Q: The target is a bacterial CheW-like domain-containing protein.

Target sequence: MNKFVVFQLEREQYAVPIEYVISIEKMVEPTIIPQMPDYMVGVVRIRGELVPVLDTRKLLYERPFEEMDKTRLVVTMAKDISVAFIVDEAKEILDIPEEAVKQVNMLAYQQTPYLVGVASLPERLIILMDPNRLFAHLEEADEIKEHIHSHQ

Starting minibinder sequence: NPGGELTPGELERLRRVLRERDPELAEFLETLSREERRELAQFVRKYPGLPPPVLPIYMQVFFERVAKRRQ

A model of the two together, with the target as the first chain:
Amino acid sequence: MNKFVVFQLEREQYAVPIEYVISIEKMVEPTIIPQMPDYMVGVVRIRGELVPVLDTRKLLYERPFEEMDKTRLVVTMAKDISVAFIVDEAKEILDIPEEAVKQVNMLAYQQTPYLVGVASLPERLIILMDPNRLFAHLEEADEIKEHIHSHQ
Amino acid sequence: NPGGELTPGELERLRRVLRERDPELAEFLETLSREERRELAQFVRKYPGLPPPVLPIYMQVFFERVAKRRQ
Repeated sequence: MNKFVVFQLEREQYAVPIEYVISIEKMVEPTIIPQMPDYMVGVVRIRGELVPVLDTRKLLYERPFEEMDKTRLVVTMAKDISVAFIVDEAKEILDIPEEAVKQVNMLAYQQTPYLVGVASLPERLIILMDPNRLFAHLEEADEIKEHIHSHQ
Repeated sequence: NPGGELTPGELERLRRVLRERDPELAEFLETLSREERRELAQFVRKYPGLPPPVLPIYMQVFFERVAKRRQ
């Protein structure tokens, strides 16, 4: 069985494997860091660790998030950094069977390696995402990591 | 027109995104019958505003459905 955290961005549902997820937090006002890209909203301290907060809607839809009551931070763990992704709503933890999952083709994967598949369920399409690949794909990922590590 | 075909603008946007991101899907698009294009229009209009990285994933789902039906 494979468990995923399902979240909403705009009209679409996305899922990340639960093993990547540290926590789901209510939106808090991040501390702004000057001269960072516009998708980096700022930083927050979560469980003693400084964590960059990224505007996932800006990254995927090229428009900024709009904070609402259901807005959440999905906090993920990579090897050397935790990252908080702003989502419109954290919906559920869902067991997605392998037979429901279709892989993206090789060319699309090379261009957007963080979109790894789609789960086709009754009346639902859920896009499977690798949050570590999303962060690693960012042009400014190393700059963000350096700022975080130097201010821990 | 909920039952109509994709507008020329809608179709051209779809062609442009698929040619850039998934040429095999772009080729499959050109093989659709008139009835299959009407189904495509209905499918596309259920998901307005899909960003370019996501659009090919939804098209893959639709085209696989079409391909299975053709068998």

A: All structures and binding effects discussed here are computed predictions, with no experimental test behind them.

Q: What does P51→N, in a binder loop, do to the starting design?

A: It is expected to hurt. P51 rests against the target's L60 and Y61. Asparagine keeps Y61 and hydrogen-bonds to target E10, E12 and R63, but gives up L60. Elsewhere, the binder gains contacts with target E123 and R124 while losing its hydrogen bond to Q111 and some packing against E12 and T112. The new polar contacts apparently do not make up for the proline's fit.

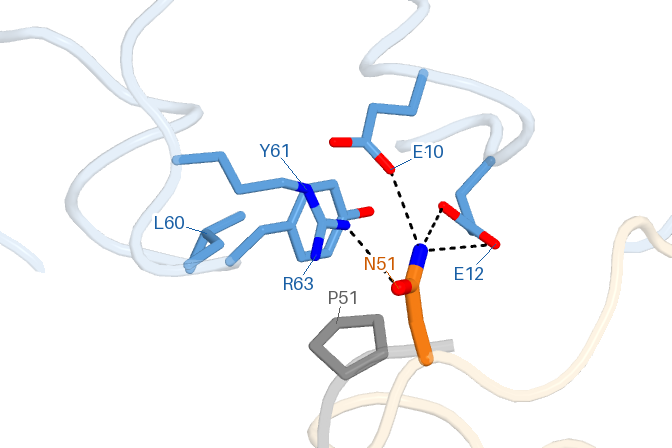
P51→N, with the old side chain in gray, the new one in orange, and target E10, E12, L60, Y61 and R63 in blue. Dashes in these pictures mark polar contacts in a single prediction; the discussion ignores those that don't recur across predictions.

Q: How about Y58→D, in the binder's fourth helix?

A: That design scores far below the start. The tyrosine lies against target E12, L125 and I127, and with aspartate there is no reliable prediction of how the binder sits. A short, negative side chain is probably ill suited to a hydrophobic patch bordered by a glutamate.

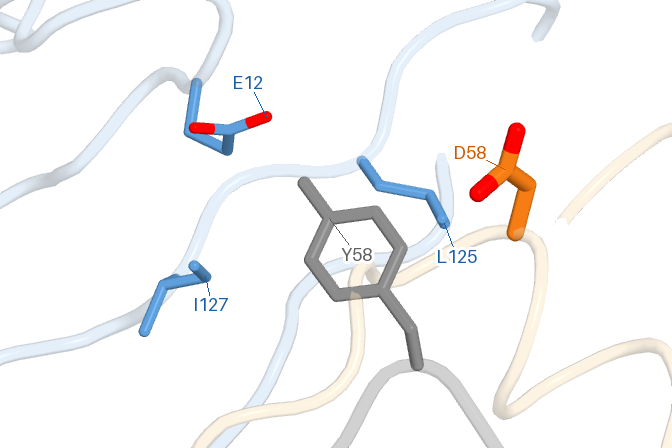
Y58→D laid onto the earlier design's pose, with target E12, L125 and I127.

Q: And E64→V, in the same helix?

A: It is expected to hurt badly. Binder E64 forms a salt bridge with target K102, which valine cannot do, and the binder's placement becomes uncertain. This suggests that the charge pair helps position the helix.

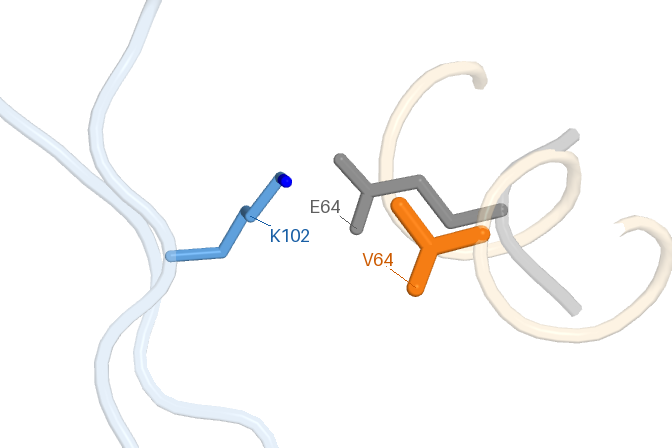
E64→V beside target K102.

Q: What happens with N1→P, at the binder's amino terminus?

A: The design scores about level with the start, which remains the current lead. Neither asparagine nor proline makes steady contact with the target from this position.

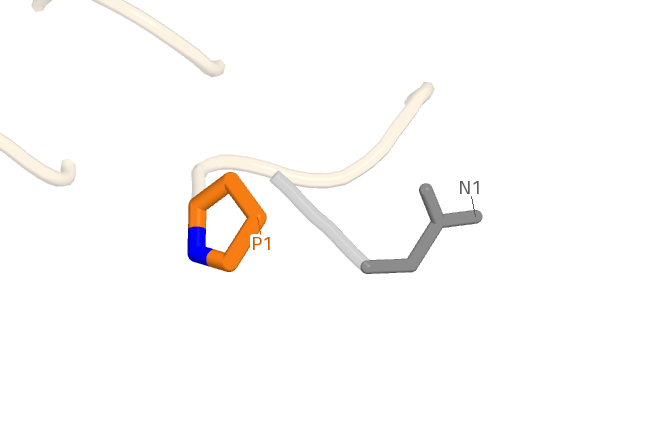
N1→P, with the old binder laid onto the new pose and no target residue close enough to draw.

Q: What about R21→I, in the binder's first helix?

A: The modelled interface deteriorates. Arginine only grazes target L107, A108, Q111 and T112, and isoleucine is similarly marginal beside N105 and L107. Binder V54 gains packing against target L115, but the hydrogen bonds from binder E20 to target Q111 and from binder Q60 to target Q103 disappear. The cost may therefore be indirect.

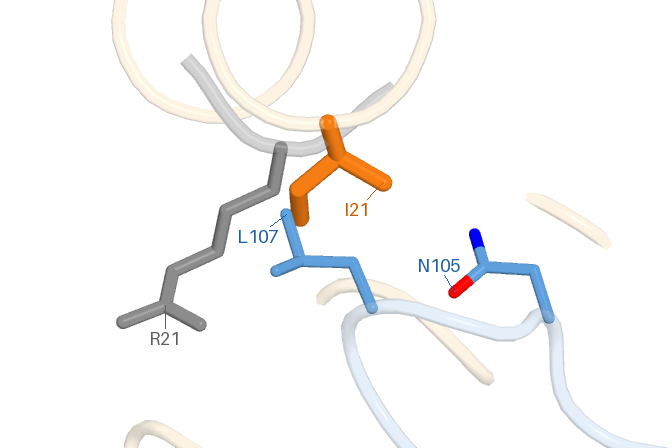
R21→I near target N105 and L107, with the old binder laid onto the new pose.

Q: How does P23→D, in the binder's second helix, fare?

A: It scores roughly the same as the current lead and is not kept. The proline's packing against target L107 goes, and aspartate finds no steady partner. The binder shifts, also losing packing between its Y47 and target L125 and the hydrogen bonds to target Q111 and Q103. The contacts do not explain why these losses are tolerated.

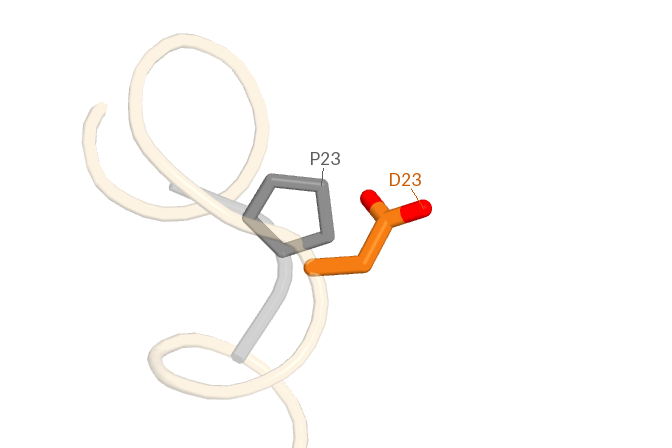
P23→D, with the old binder laid onto the new pose and no target residue within drawing range.

Q: What does L50→I do in the binder's loop before the fourth helix?

A: This mutation is expected to hurt a great deal. Both side chains sit against target E12, so the contacts offer no explanation. One possibility is that isoleucine, which branches right beside the backbone, strains the loop's shape.

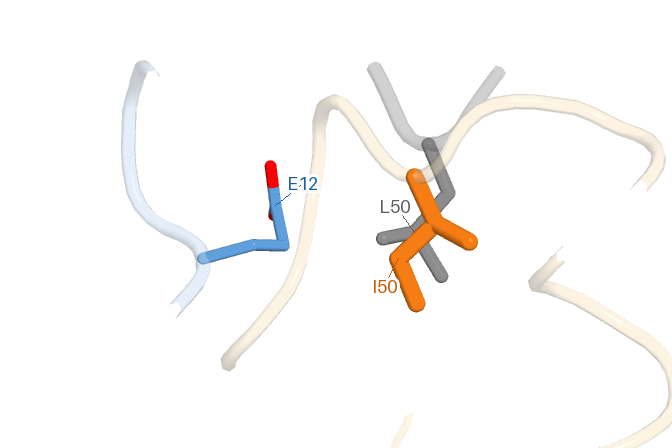
L50→I beside target E12.

Q: Back in the binder's fourth helix, what about Y58→G?

A: The design falls far below the current lead. Glycine removes the ring that covers target E12, L125 and I127, and no dependable binding arrangement emerges. Since aspartate also fares poorly here, the shared problem is likely the loss of aromatic packing.

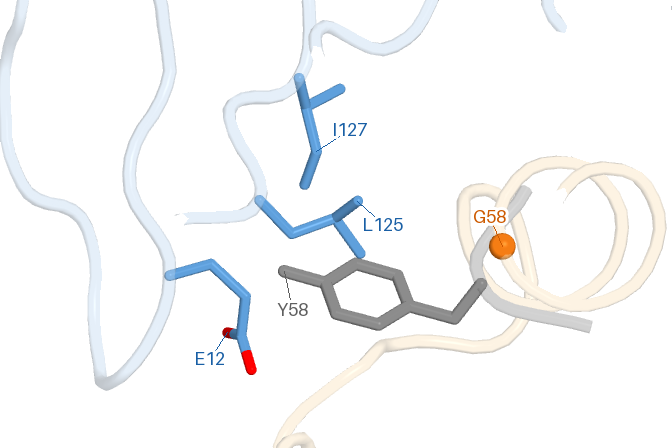
Y58→G with target E12, L125 and I127.

Q: And P48→Y, in the binder's loop?

A: It is expected to hurt severely. P48 nestles against target R11, whereas the tyrosine variant cannot be placed with confidence. The larger ring may not fit, or the loop may need proline's restricted backbone at this point.

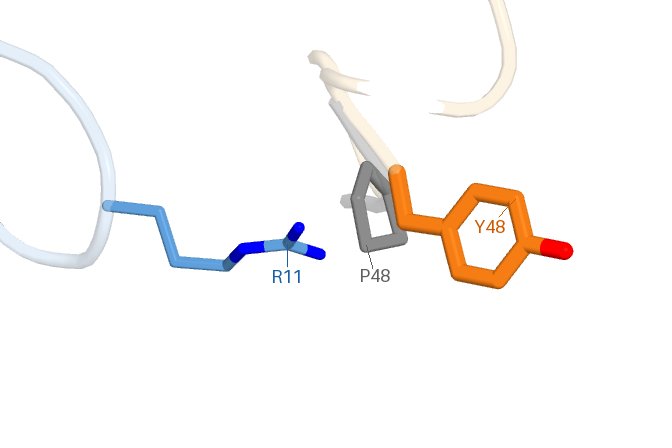
P48→Y beside target R11.

Q: What comes of L25→Q, in the binder's second helix?

A: It is expected to help, and this design becomes the current lead. Neither leucine nor glutamine has a steady target contact, so direct interactions do not account for the gain. A polar side chain might suit this part of the binder better.

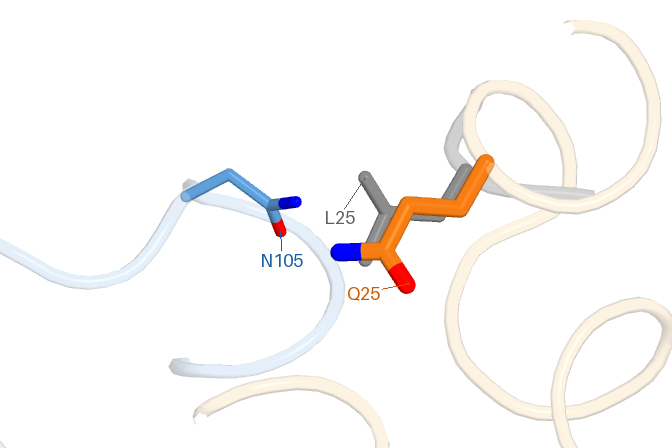
L25→Q with target N105.

Q: With Q25 carried forward, what does Q60→N do in the binder's fourth helix?

A: It scores below the current lead. Glutamine hydrogen-bonds to the backbone of target Q103, while asparagine merely brushes target K102. The amide group is the same, but a side chain one carbon shorter probably cannot reach the backbone.

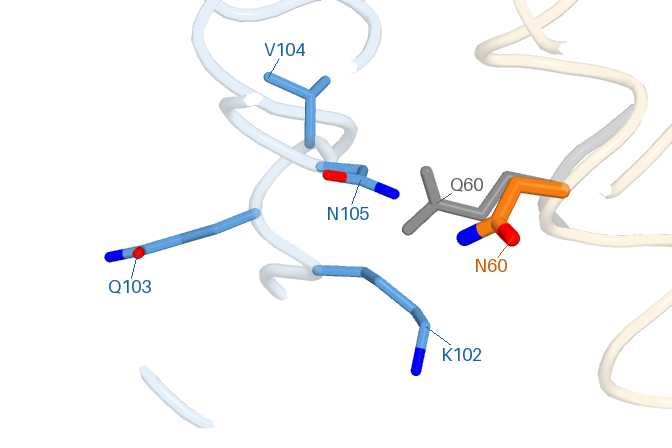
Q60→N alongside target K102, Q103, V104 and N105.

Q: How about L50→A, in the binder's loop?

A: The modelled interface improves, and A50 joins Q25 in the current lead. Leucine's packing against target E12 dwindles to a light touch, while binder I57 gains packing against target I127. Given the result with isoleucine, a small, unbranched residue may let the loop and adjoining helix settle more comfortably.

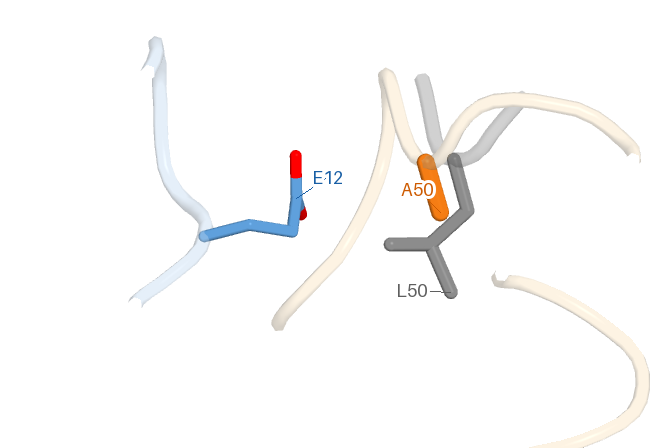
L50→A beside target E12.

Q: What is the effect of V61→L, in the binder's fourth helix?

A: It is expected to hurt. Leucine retains valine's contacts with target V118 and L125 and also reaches K102. Contacts with target Q111 and N105 appear elsewhere, but binder F43 loses its packing against target L125. The extra bulk may crowd a patch that valine already fills well.

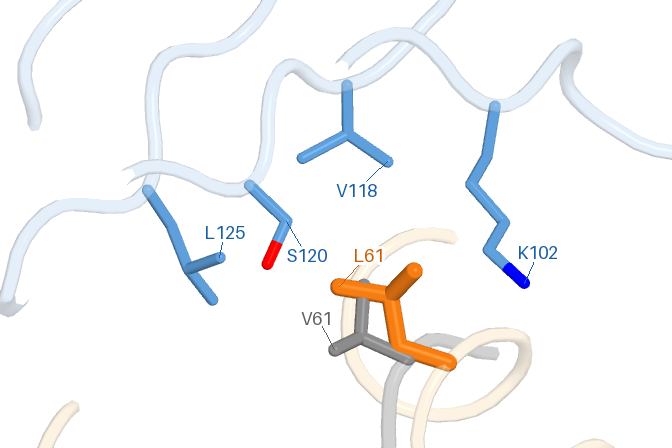
V61→L among target K102, V118, S120 and L125.

Q: And E20→D, in the binder's first helix?

A: The modelled interface is essentially unchanged, and the current lead keeps E20. Either acidic side chain only skims target Q111, so shortening it seems to matter little.

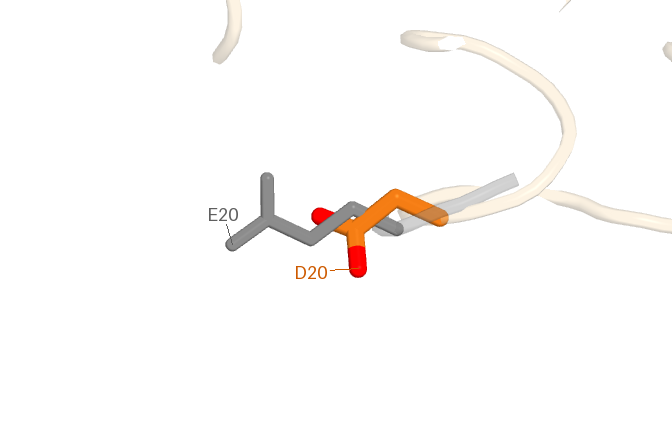
E20→D, with no target residue near enough to draw.

Q: What does P51→D do in the binder's loop?

A: The modelled interface deteriorates sharply. Aspartate keeps target Y61 and forms a salt bridge with R63, but loses L60 and sits close to the like charge of E10. The binder gains contacts with target A108, Y109 and E123, while losing its packing against T112 and the hydrogen bond that binder Q60 makes to the backbone of target N105 in the current lead. Charge repulsion may compound the loss of nonpolar packing.

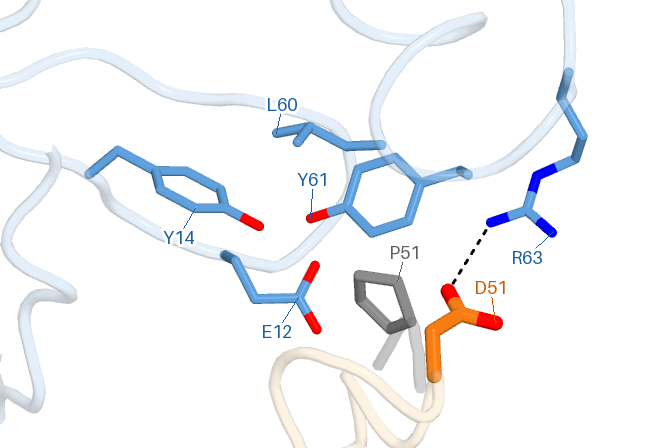
P51→D with target E12, Y14, L60, Y61 and R63.

Q: What about P51→L at the same position?

A: It also scores far below the current lead. Leucine holds on to target Y61 but not L60. New contacts form with target A108 and Y109, yet binder V54 leaves target Y14, binder I57 leaves target I127, and the hydrogen bond to target N105 goes. Asparagine, aspartate and leucine all lose target L60, which suggests that proline's compact, rigid ring matters beyond simple hydrophobicity.

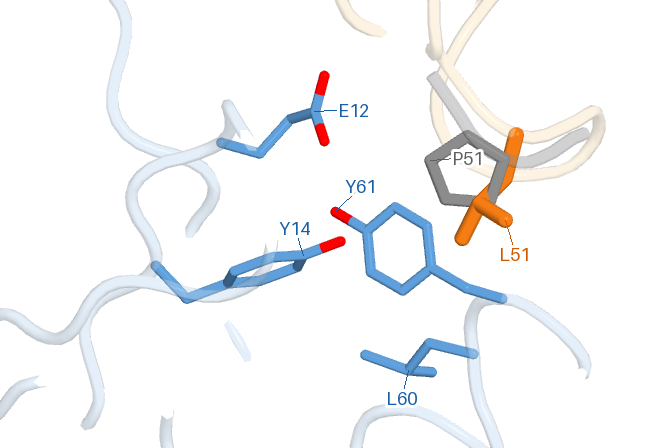
P51→L with target E12, Y14, L60 and Y61.

Q: How does P53→G, just before the binder's fourth helix, fare?

A: It scores above the current lead and takes its place. Proline presses against target T112, whereas glycine makes only glancing contact with Y109, T112 and L115. The hydrogen bond to target N105 is lost, but binder R45 and G49 gain backbone hydrogen bonds to target R11 and E12, respectively, and binder K46 forms a salt bridge with target E123. Glycine's flexibility may let the preceding stretch lie closer to the target.

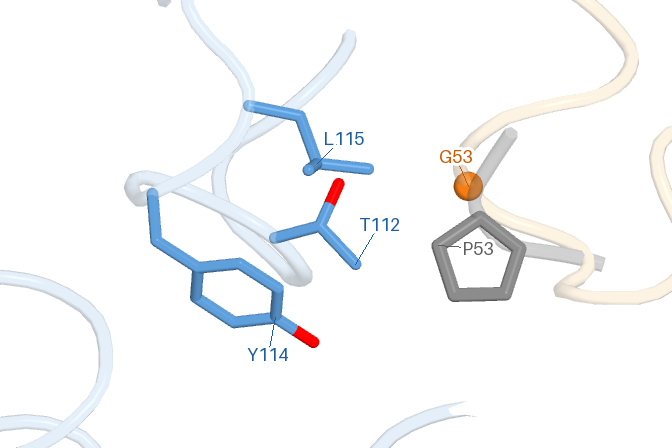
P53→G near target T112, Y114 and L115.

Q: And V54→S, in the binder's fourth helix?

A: It is expected to hurt greatly, so V54 stays. Valine fits against target Y14 and I127, and with serine the binder has no trustworthy placement. A small hydroxyl side chain is probably a poor substitute against these aromatic and aliphatic surfaces.

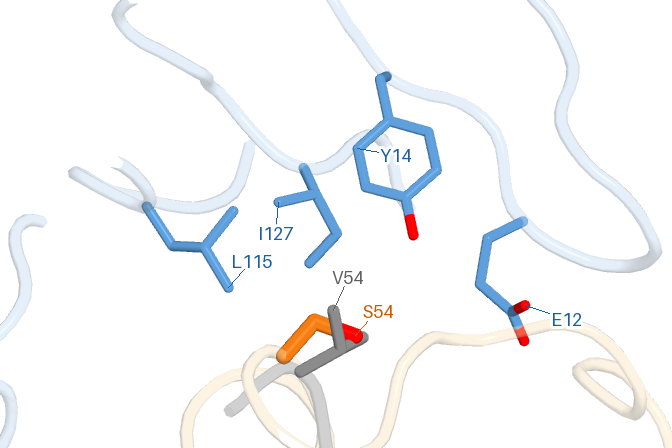
V54→S laid onto the earlier design's pose, with target E12, Y14, L115 and I127.

Q: Which design comes out best overall?

A: The one carrying L25→Q/L50→A/P53→G. It scores far above the start, and its interface is predicted with confidence.

Final sequence: NPGGELTPGELERLRRVLRERDPEQAEFLETLSREERRELAQFVRKYPGAPPGVLPIYMQVFFERVAKRRQ

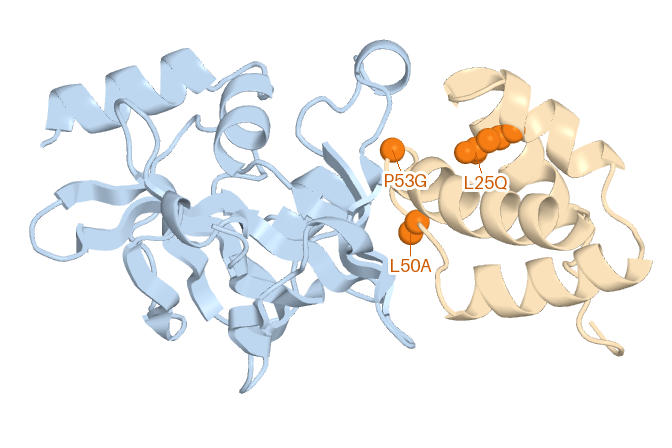
The whole final complex, with the target in pale blue, the binder in pale orange and the side chains that differ from the start as orange spheres.

Q: What does this target want from a binder?

A: The predictions favor a hydrophobic face on the binder's fourth helix, laid mostly across the target's strands. Binder V54 meets target Y14 and I127, and binder I57 spans target V104, Y109, L115, V118 and I127. The aromatic ring of binder Y58 covers target E12, L125 and I127, and the modestly sized binder V61 fits target V118 and L125. Beside this face, an acidic residue at binder position 64 pairs with target K102.

In the binder's preceding loop, they favor prolines at 48 and 51, the former against target R11 and the latter against L60 and Y61. Small residues suit binder positions 50 and 53, with A50 resting on target Y61 in the final model. Binder F43 and Y47 add packing against target L125, and polar contacts with target R11, E12 and E123 line the edge. Glutamine is preferred to leucine at binder position 25, for unclear reasons.

The predictions argue against small or polar replacements at binder positions 54 and 58, removing the charge at 64, and replacing P48 or P51. They also disfavor isoleucine at 21 or 50, asparagine at 60 and leucine at 61. Added contacts alone are a poor guide, since several designs gain them while disturbing existing packing and are expected to bind less well.